Engineer: Which target is this, and where do we start?

Analyst: The target is a DUF6759 domain-containing protein from Chryseobacterium, and the sequence shown may be only one domain of it. The binder is a minibinder. Whatever we say here about binding comes out of a structure prediction model, not a laboratory experiment.

Target sequence: MNPAAQTEREYQALIKTYKPETTDVLNSLLNDSSNSPNVSVSVENKSNCNMVLTISGNNYFKKIPIAANKTGSAMVPKNQNYNLSGMLCNSVYQKTKYIAGSFSIKLSN

Starting binder sequence: NKKKKIKEEDDDEEDEKRKIKIIFDLLKELVAEIIKQPGLDKKEKKELLKFLAKAEKMLKKADKESGKDFIKFIKKKGIKYFIKKYAKKLKQ

Co-folded model of the target and the binder:
Amino acid sequence: MNPAAQTEREYQALIKTYKPETTDVLNSLLNDSSNSPNVSVSVENKSNCNMVLTISGNNYFKKIPIAANKTGSAMVPKNQNYNLSGMLCNSVYQKTKYIAGSFSIKLSN
Amino acid sequence: NKKKKIKEEDDDEEDEKRKIKIIFDLLKELVAEIIKQPGLDKKEKKELLKFLAKAEKMLKKADKESGKDFIKFIKKKGIKYFIKKYAKKLKQ
Repeated sequence: MNPAAQTEREYQALIKTYKPETTDVLNSLLNDSSNSPNVSVSVENKSNCNMVLTISGNNYFKKIPIAANKTGSAMVPKNQNYNLSGMLCNSVYQKTKYIAGSFSIKLSN
Repeated sequence: NKKKKIKEEDDDEEDEKRKIKIIFDLLKELVAEIIKQPGLDKKEKKELLKFLAKAEKMLKKADKESGKDFIKFIKKKGIKYFIKKYAKKLKQ
């Protein structure tokens, strides 16, 4: 099975149980004076393939399904390093990011 | 070669525009879920769709101008009202 097909299978399984954090992310993005211990991470999947983004950090692990050409978002504890990883079609993405505030990126291939 | 390098874009000047697009997309998702809830009358559905239409109109202006007016509009009564209604209906 090629990597894109394996990712599609993982995506389809994950959306059956995934609970979006839409309200929490919306509150985080709009509340500029928040002293919340959590901030939002948003990742735009600018590809024609569904993807699964893995976010891992100190005492934090989450897999986020992100549909082709859509944005996925989650709340993460702030002020620590995170490994962000996933497949964009057949290409591997992996980066370590220190996240202290609301964070957004666009990934394309 | 079929494998391509992944480009990561984190442009500071584009960050505000990306943020307001994300906010609008989340609002669309939220309104879609609220409208599905039982007990929401026709007037309430109309008010939610009207709010979303106004937000979309302001989003198009923000792509050409500052996004601050869009954020102000969403932060006023609009977003707090929708969040309260959505959270209340889900927890019941």

Engineer: How does the starting design sit?

Analyst: It is modelled against two surfaces. Binder strand 1 runs beside a target strand: the backbones of Lys7 and Glu9 hydrogen-bond with those of target Ser108 and Lys106, while Glu8 forms salt bridges with target Lys95 and Lys97. Just before that strand, binder Ile6 rests on target Leu88, Tyr93 and Leu107. Binder helices 1 and 3 cover a greasy target helix, with Ile23, Leu26, Leu27, Ile74 and Ile79 meeting target residues such as Val25, Leu26 and Leu30.

Engineer: Take Arg18Lys first, on helix 1. What does that substitution do?

Analyst: It leaves the design level with the start by the score, so the start remains the running best. Arg18 only grazes target Ser104, Ile105 and Lys106, and Lys18 has no lasting contact. The positive charge is kept, which may be why so little changes.

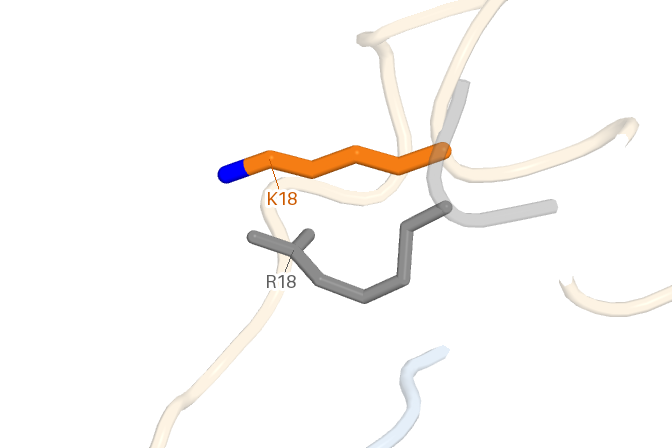
Arg18Lys, with the old side chain in gray and the new one in orange, the old binder laid onto the new pose; no target residue is close enough to be drawn. Here and below, any dashes link polar atoms that lie close in one sampled model; the description keeps to bonds found in a majority of the models.

Engineer: Next is Ile6Phe, in the loop before strand 1.

Analyst: This design is superior by the score and becomes the running best. Ile6 touches target Leu88, Ser91, Val92, Tyr93 and Leu107; Phe6 keeps Leu88, Ser91 and Tyr93. A large aromatic side chain probably suits this partly greasy, partly aromatic patch. Nearby, binder Asp10 also gains a salt bridge with target Lys95 and contact with Phe103.

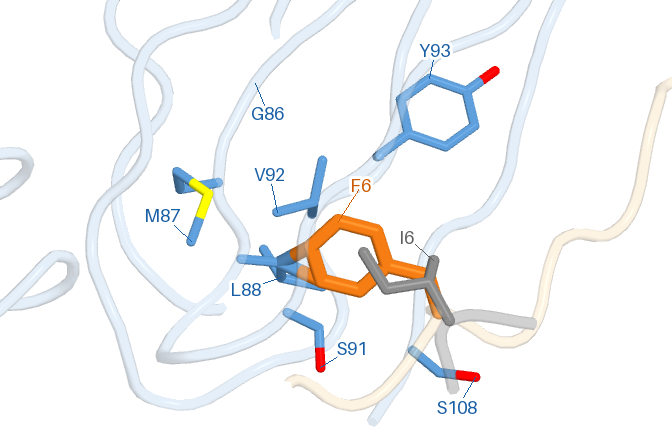
Ile6Phe, with target residues including Leu88, Ser91, Val92 and Tyr93 drawn.

Engineer: On helix 1, Ile23Val and Leu26Tyr go in together. How does the pair fare?

Analyst: It is far inferior by the score, and the Phe6 design stays the running best. The contacts don't explain the drop. Val23 still covers target Leu29 and Leu30, and Tyr26 even adds hydrogen bonds to target Ser73, though it loses Thr71. Away from the substitutions, binder Asp11 loses its hydrogen bonds with target Ser104. Neither substitution can be singled out.

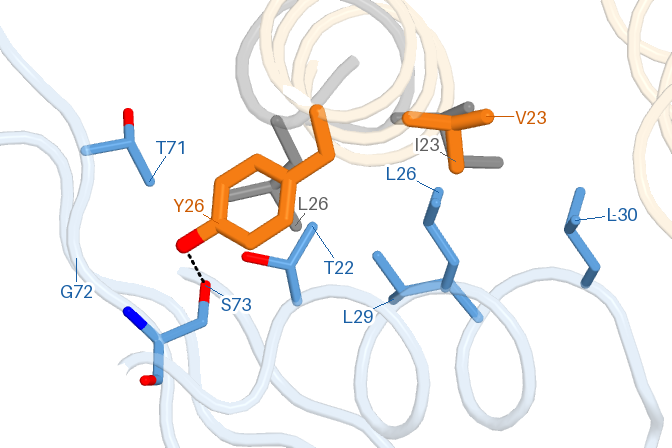
Ile23Val and Leu26Tyr, with target residues including Thr22, Leu26, Leu29, Leu30 and Ser73 drawn.

Engineer: Same helix, another pair: Ile22Lys and Leu26Phe.

Analyst: Also far inferior by the score, and not carried forward. In the running best, Ile22 lies against target Ser42 and Ser104, and Leu26 against Thr22, Val25, Leu26, Thr71 and Ser73. With both replaced, the model settles on no trustworthy arrangement, so the new contacts can't be read. A charged lysine in place of a greasy isoleucine may be part of the problem, but the pair doesn't separate the two effects.

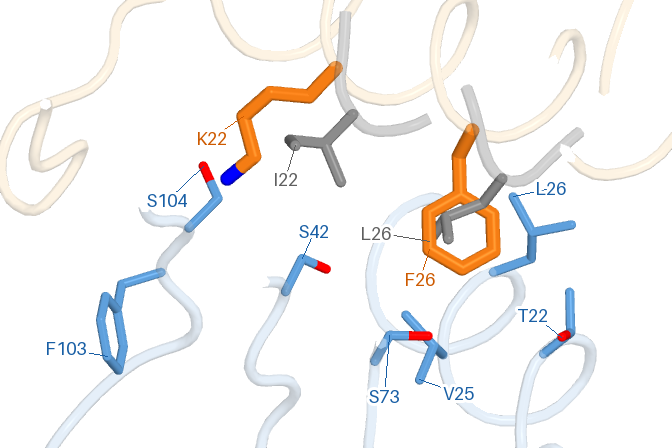
Ile22Lys and Leu26Phe, with target residues including Val25, Leu26, Ser42 and Ser104 drawn.

Engineer: Now strand 1: Glu9Asp.

Analyst: It makes no real difference by the score, and the running best stands. That is surprising, because Glu9 has a backbone hydrogen bond and a salt bridge with target Lys106, while Asp9 shows no stable contact at all. The lost contacts evidently don't translate into a worse prediction, and the model gives no clear reason.

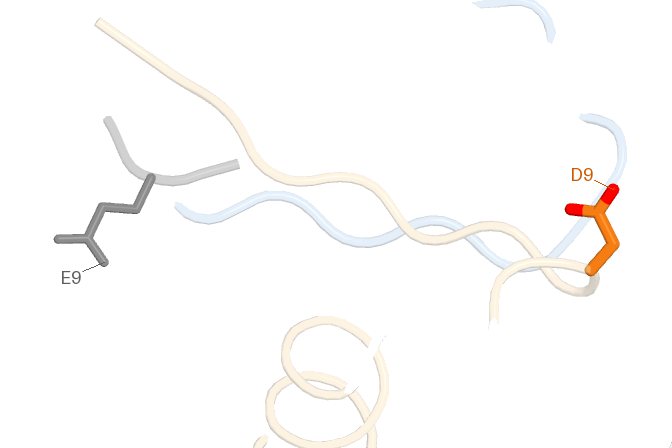
Glu9Asp, the old binder laid onto the new pose; no target residue is close enough to be drawn.

Engineer: Back to position 18, this time with Arg18Phe.

Analyst: This design is inferior by the score, so Arg18 stays. Arginine lies along target Lys106 despite their like charges; phenylalanine merely brushes Ser104. A greasy ring probably gains little beside such polar neighbors.

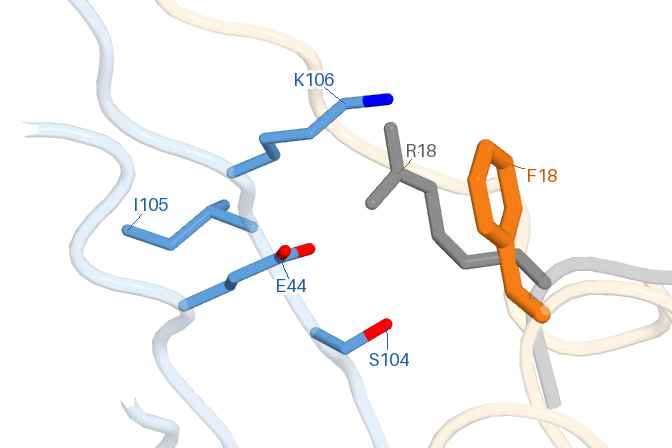
Arg18Phe, with target residues Glu44, Ser104, Ile105 and Lys106 drawn.

Engineer: Then Asp10Glu on strand 1, along with Asp25Ser on helix 1?

Analyst: The pair ties with the running best by the score and isn't adopted. Glu10 keeps the salt bridge with target Lys95 and adds one with Lys97, as a longer acid might. Asp25 sits near target Glu44, a like charge, whereas Ser25 hydrogen-bonds to Thr71. Those apparent gains come with losses elsewhere, including the salt bridge between binder Lys21 and target Glu44.

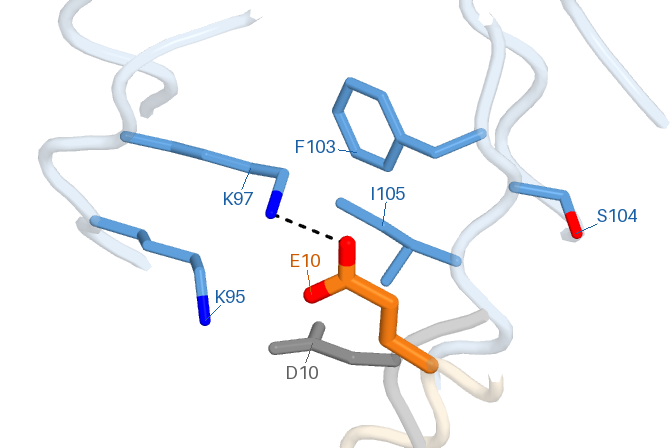
Asp10Glu, with target residues including Lys95, Lys97, Phe103 and Ile105 drawn.

Engineer: What about shortening two acids, Glu8Asp on strand 1 and Glu13Asp in the loop after it?

Analyst: By the score it is neither superior nor inferior, and the running best is unchanged. Glu8 bridges to target Lys95, hydrogen-bonds to Tyr93 and covers Ile105 and Leu107. The shorter Asp8 only skims Lys95. Position 13 has little contact with target Ser102 before and none that lasts after. The reduced contact at position 8 carries no visible penalty in the prediction.

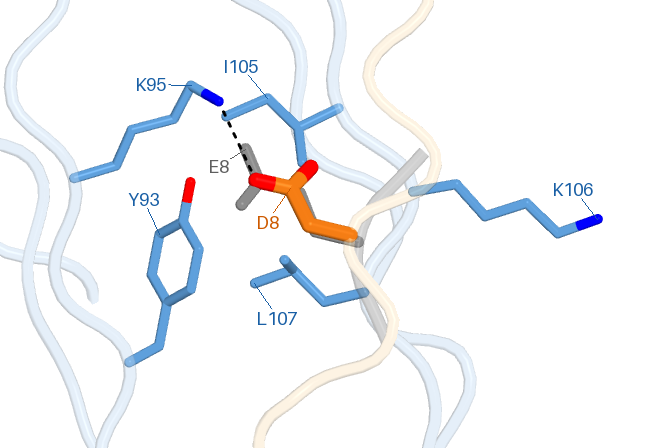
Glu8Asp, with target residues including Tyr93, Lys95 and Leu107 drawn.

Engineer: Arg18Ile on helix 1, combined with Ile74Leu on helix 3?

Analyst: Inferior by the score, so neither is kept. Ile18 loses the contact with target Lys106 and just brushes Ser104, while Leu74 still covers target Leu30 as Ile74 does. That fits the idea that position 18 disfavors greasy side chains, although the pair can't prove which substitution is responsible.

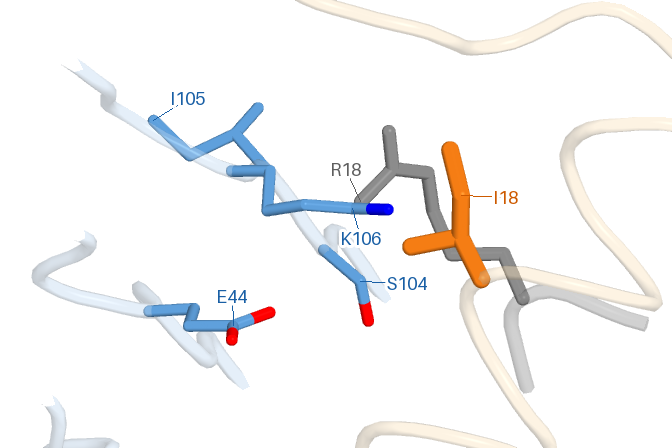
Arg18Ile, with target residues Glu44, Ser104, Ile105 and Lys106 drawn.

Engineer: And Glu8Met on strand 1 with Ile23His on helix 1?

Analyst: Far inferior by the score; the running best holds. The pair removes an acid that bridges to target Lys95 and a greasy side chain that covers Leu29 and Leu30. The model has no reliable placement for the result. Polar histidine may suit those leucines poorly, but the methionine changes too, so the blame stays shared.

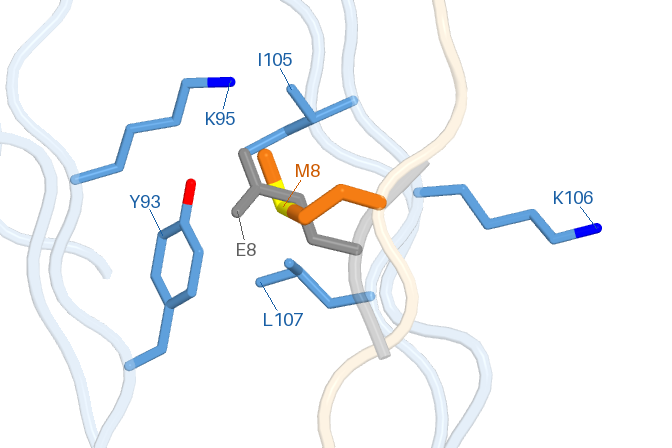
Glu8Met, with target residues including Tyr93, Lys95 and Leu107 drawn.

Engineer: Let's hear about Lys5His, in the loop before strand 1, with Leu27Val on helix 1.

Analyst: The score barely separates it from the running best, which stays put. Residue 5 trades a glancing touch on target Ser91 for one on Asn109. Val27 lies against target Leu26, where Leu27 only grazes it; both are greasy, so tolerance there is unsurprising. Binder Asp10 loses its salt bridge with target Lys95, without a visible cost.

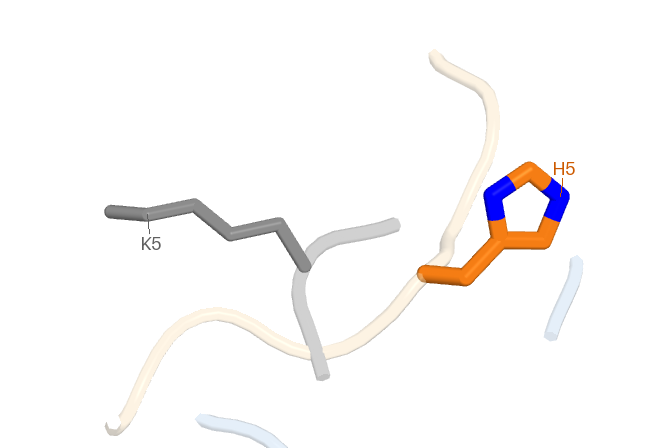
Lys5His, the old binder laid onto the new pose; no target residue is close enough to be drawn.

Engineer: Asp11Lys, on strand 1, reverses a charge. What happens?

Analyst: The design comes out on a par by the score and isn't carried forward. Asp11 hydrogen-bonds with target Ser104 through backbone and side chain; Lys11 has no dependable contact. The whole modelled pose shifts too, and the backbone pairing of binder Lys7 with target Ser108 disappears. Why the score holds up is not clear from the contacts.

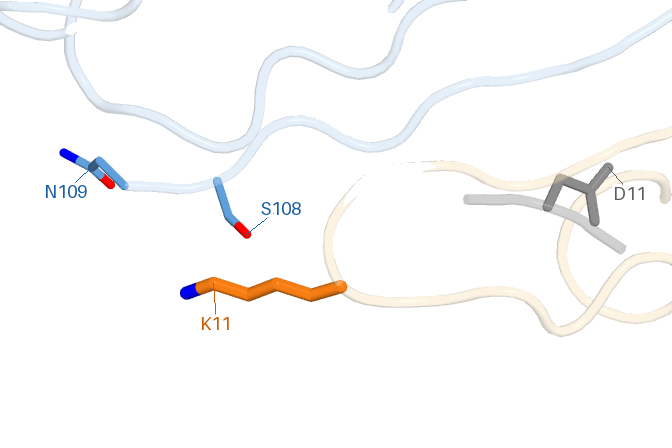
Asp11Lys, the old binder laid onto the new pose, with target residues Ser108 and Asn109 drawn.

Engineer: Phe6Tyr in the loop and Glu9Asn on strand 1?

Analyst: Again there is no meaningful gap by the score, so Phe6 and Glu9 remain. Tyr6 keeps target Leu88 and Tyr93, exchanging Ser91 for Leu107, and it is still aromatic. Asn9 holds the backbone hydrogen bond with target Lys106 but, being uncharged, has no salt bridge to offer it.

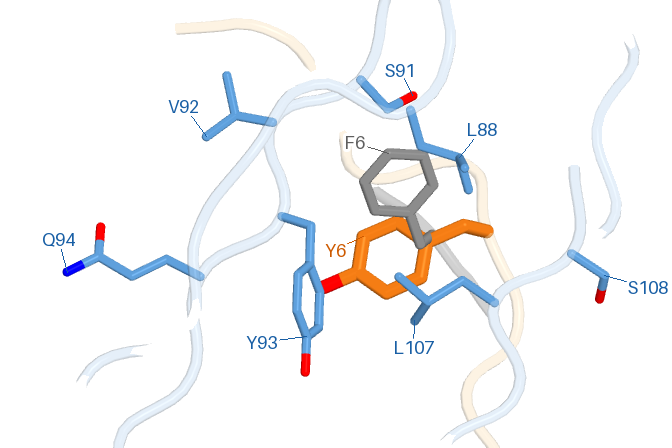
Phe6Tyr, with target residues including Leu88, Ser91, Tyr93 and Leu107 drawn.

Engineer: Now Asp11Gly at strand 1 with Glu13Leu in the following loop.

Analyst: This design is superior by the score, and both substitutions enter the running best. Gly11 gives up the side-chain contacts with target Ser104 but keeps the backbone hydrogen bond. Glu13 hardly meets Ser102, whereas Leu13 covers target Leu29, Ser102 and Phe103 and adds a backbone hydrogen bond with Ser102. The new greasy contact plausibly helps, yet the pair doesn't show how much each substitution contributes.

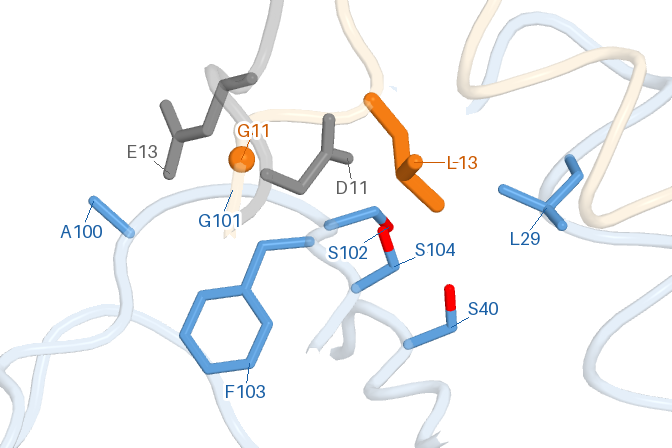
Asp11Gly and Glu13Leu, with target residues including Leu29, Ser102, Phe103 and Ser104 drawn.

Engineer: On helix 3, Lys80Val and Lys84Arg?

Analyst: Equivalent by the score, so the running best doesn't move. Neither lysine has a lasting target contact. Val80 reaches target Leu30 and Arg84 hydrogen-bonds to Asn27, but these extra modelled contacts bring no predicted advantage.

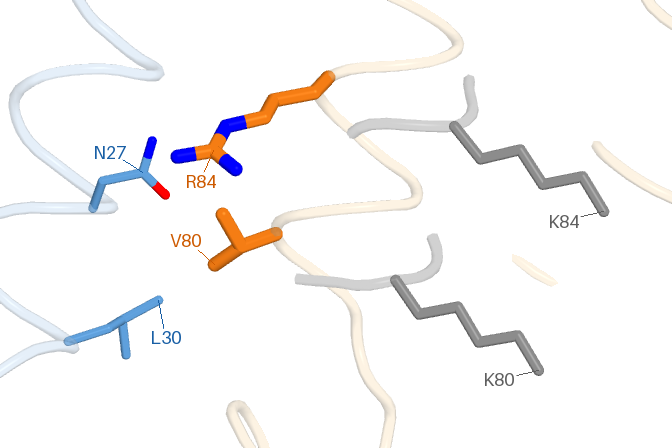
Lys80Val and Lys84Arg, the old binder laid onto the new pose, with target residues Asn27 and Leu30 drawn.

Engineer: Lys19Arg, on helix 1?

Analyst: Nothing to choose between them by the score, and Lys19 stays. Both side chains lie against target Leu29; lysine also hydrogen-bonds to that residue's backbone, and arginine doesn't. Losing that bond has no clear effect on the prediction, perhaps because the charge and most of the bulk remain.

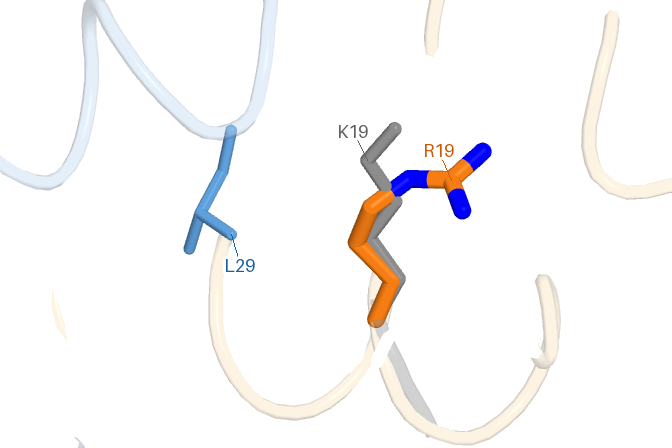
Lys19Arg, with target residue Leu29 drawn.

Engineer: Asp10Glu returns, now alone and in the newer background.

Analyst: It matches the running best by the score and isn't adopted. Glu10 again bridges to target Lys97 as well as Lys95, and also touches Phe103. More charge pairing at this spot doesn't raise the predicted outcome, just as in the earlier pair.

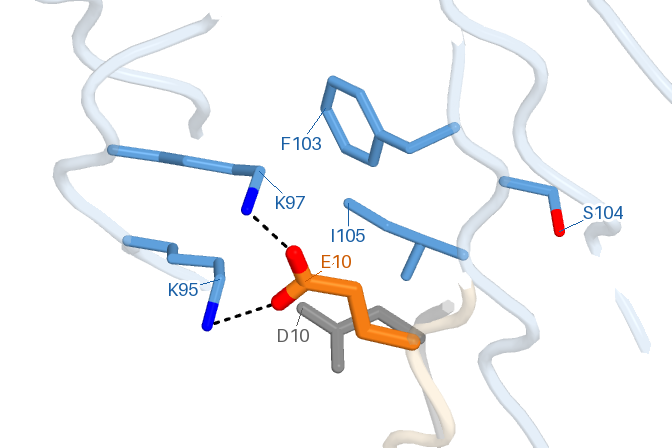
Asp10Glu, with target residues including Lys95, Lys97, Phe103 and Ile105 drawn.

Engineer: And Lys84Arg alone, on helix 3?

Analyst: Indistinguishable by the score, so Lys84 stays. Here Arg84 finds no lasting partner, and the hydrogen bond to target Asn27 seen in the earlier pair is absent. The charge is the same, and the position appears peripheral.

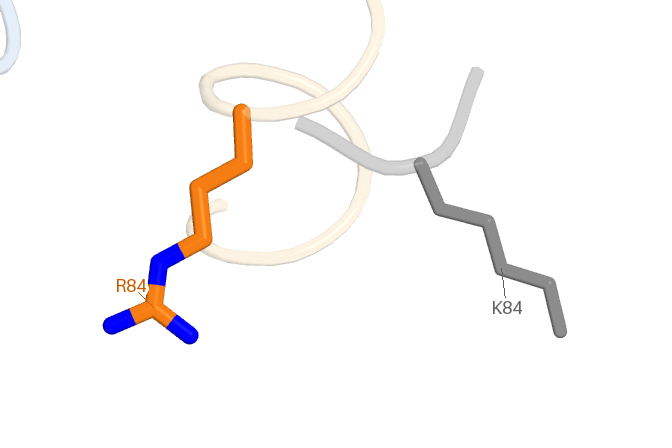
Lys84Arg, the old binder laid onto the new pose; no target residue is close enough to be drawn.

Engineer: Glu8Val, on strand 1?

Analyst: Even with the running best by the score, and not carried forward. Val8 still covers target Tyr93 and Leu107 but can't bridge to Lys95. Greasy contact may offset the missing charge pair.

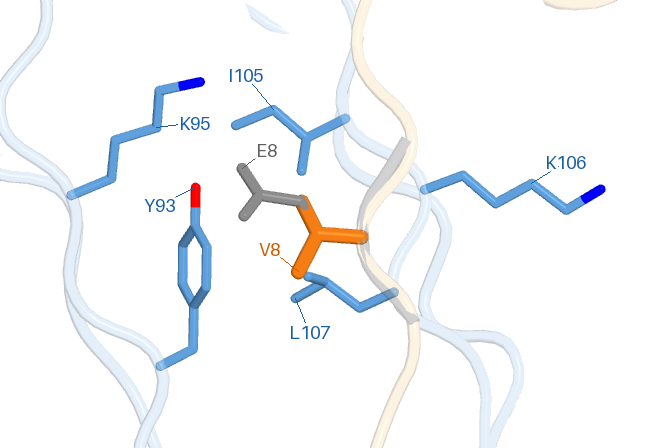
Glu8Val, with target residues including Tyr93, Lys95 and Leu107 drawn.

Engineer: So which design ends up best overall?

Analyst: The one carrying Ile6Phe, Asp11Gly and Glu13Leu. It is far superior to the start by the score, with a confidently predicted interface.

Final binder sequence: NKKKKFKEEDGDLEDEKRKIKIIFDLLKELVAEIIKQPGLDKKEKKELLKFLAKAEKMLKKADKESGKDFIKFIKKKGIKYFIKKYAKKLKQ

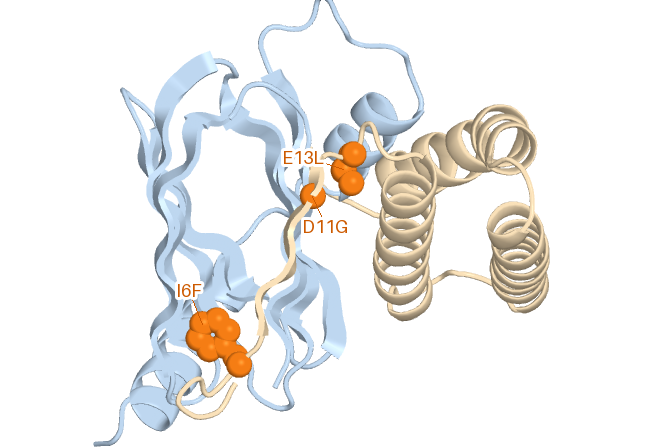
The whole final complex, with the target in pale blue, the binder in pale orange, and the side chains that differ from the start as orange spheres.

Engineer: What does this target want from a binder?

Analyst: The predictions favor an aromatic side chain at binder position 6, against target Leu88, Ser91, Tyr93 and Leu107. Phenylalanine beats isoleucine there on its own; tyrosine holds level, though only tested in a pair. They also favor glycine at 11 with leucine at 13, near target Ser104, Ser102, Phe103 and Leu29, but as a pair only.

On helix 1, keep Ile22, Ile23 and Leu26 greasy and close to their present shapes. Every substitution tried there belongs to a pair that falls far behind, so the warning is strong for the region and uncertain for any single residue. Leu27 and Ile74 also face target leucines, and swaps to other greasy residues there leave the contact intact. At position 18, keep a positive charge: lysine is tolerated, phenylalanine is worse, and isoleucine is worse in its pair.

Acids at 8 and 10 suit target Lys95 and Lys97, but they aren't strict requirements: valine at 8 holds level, and a longer acid at 10 gains nothing. Positions 9, 19 and 84 tolerate the changes tried. The broader lesson is to avoid judging a substitution by its added hydrogen bonds or salt bridges alone, because here such gains often leave the prediction unmoved.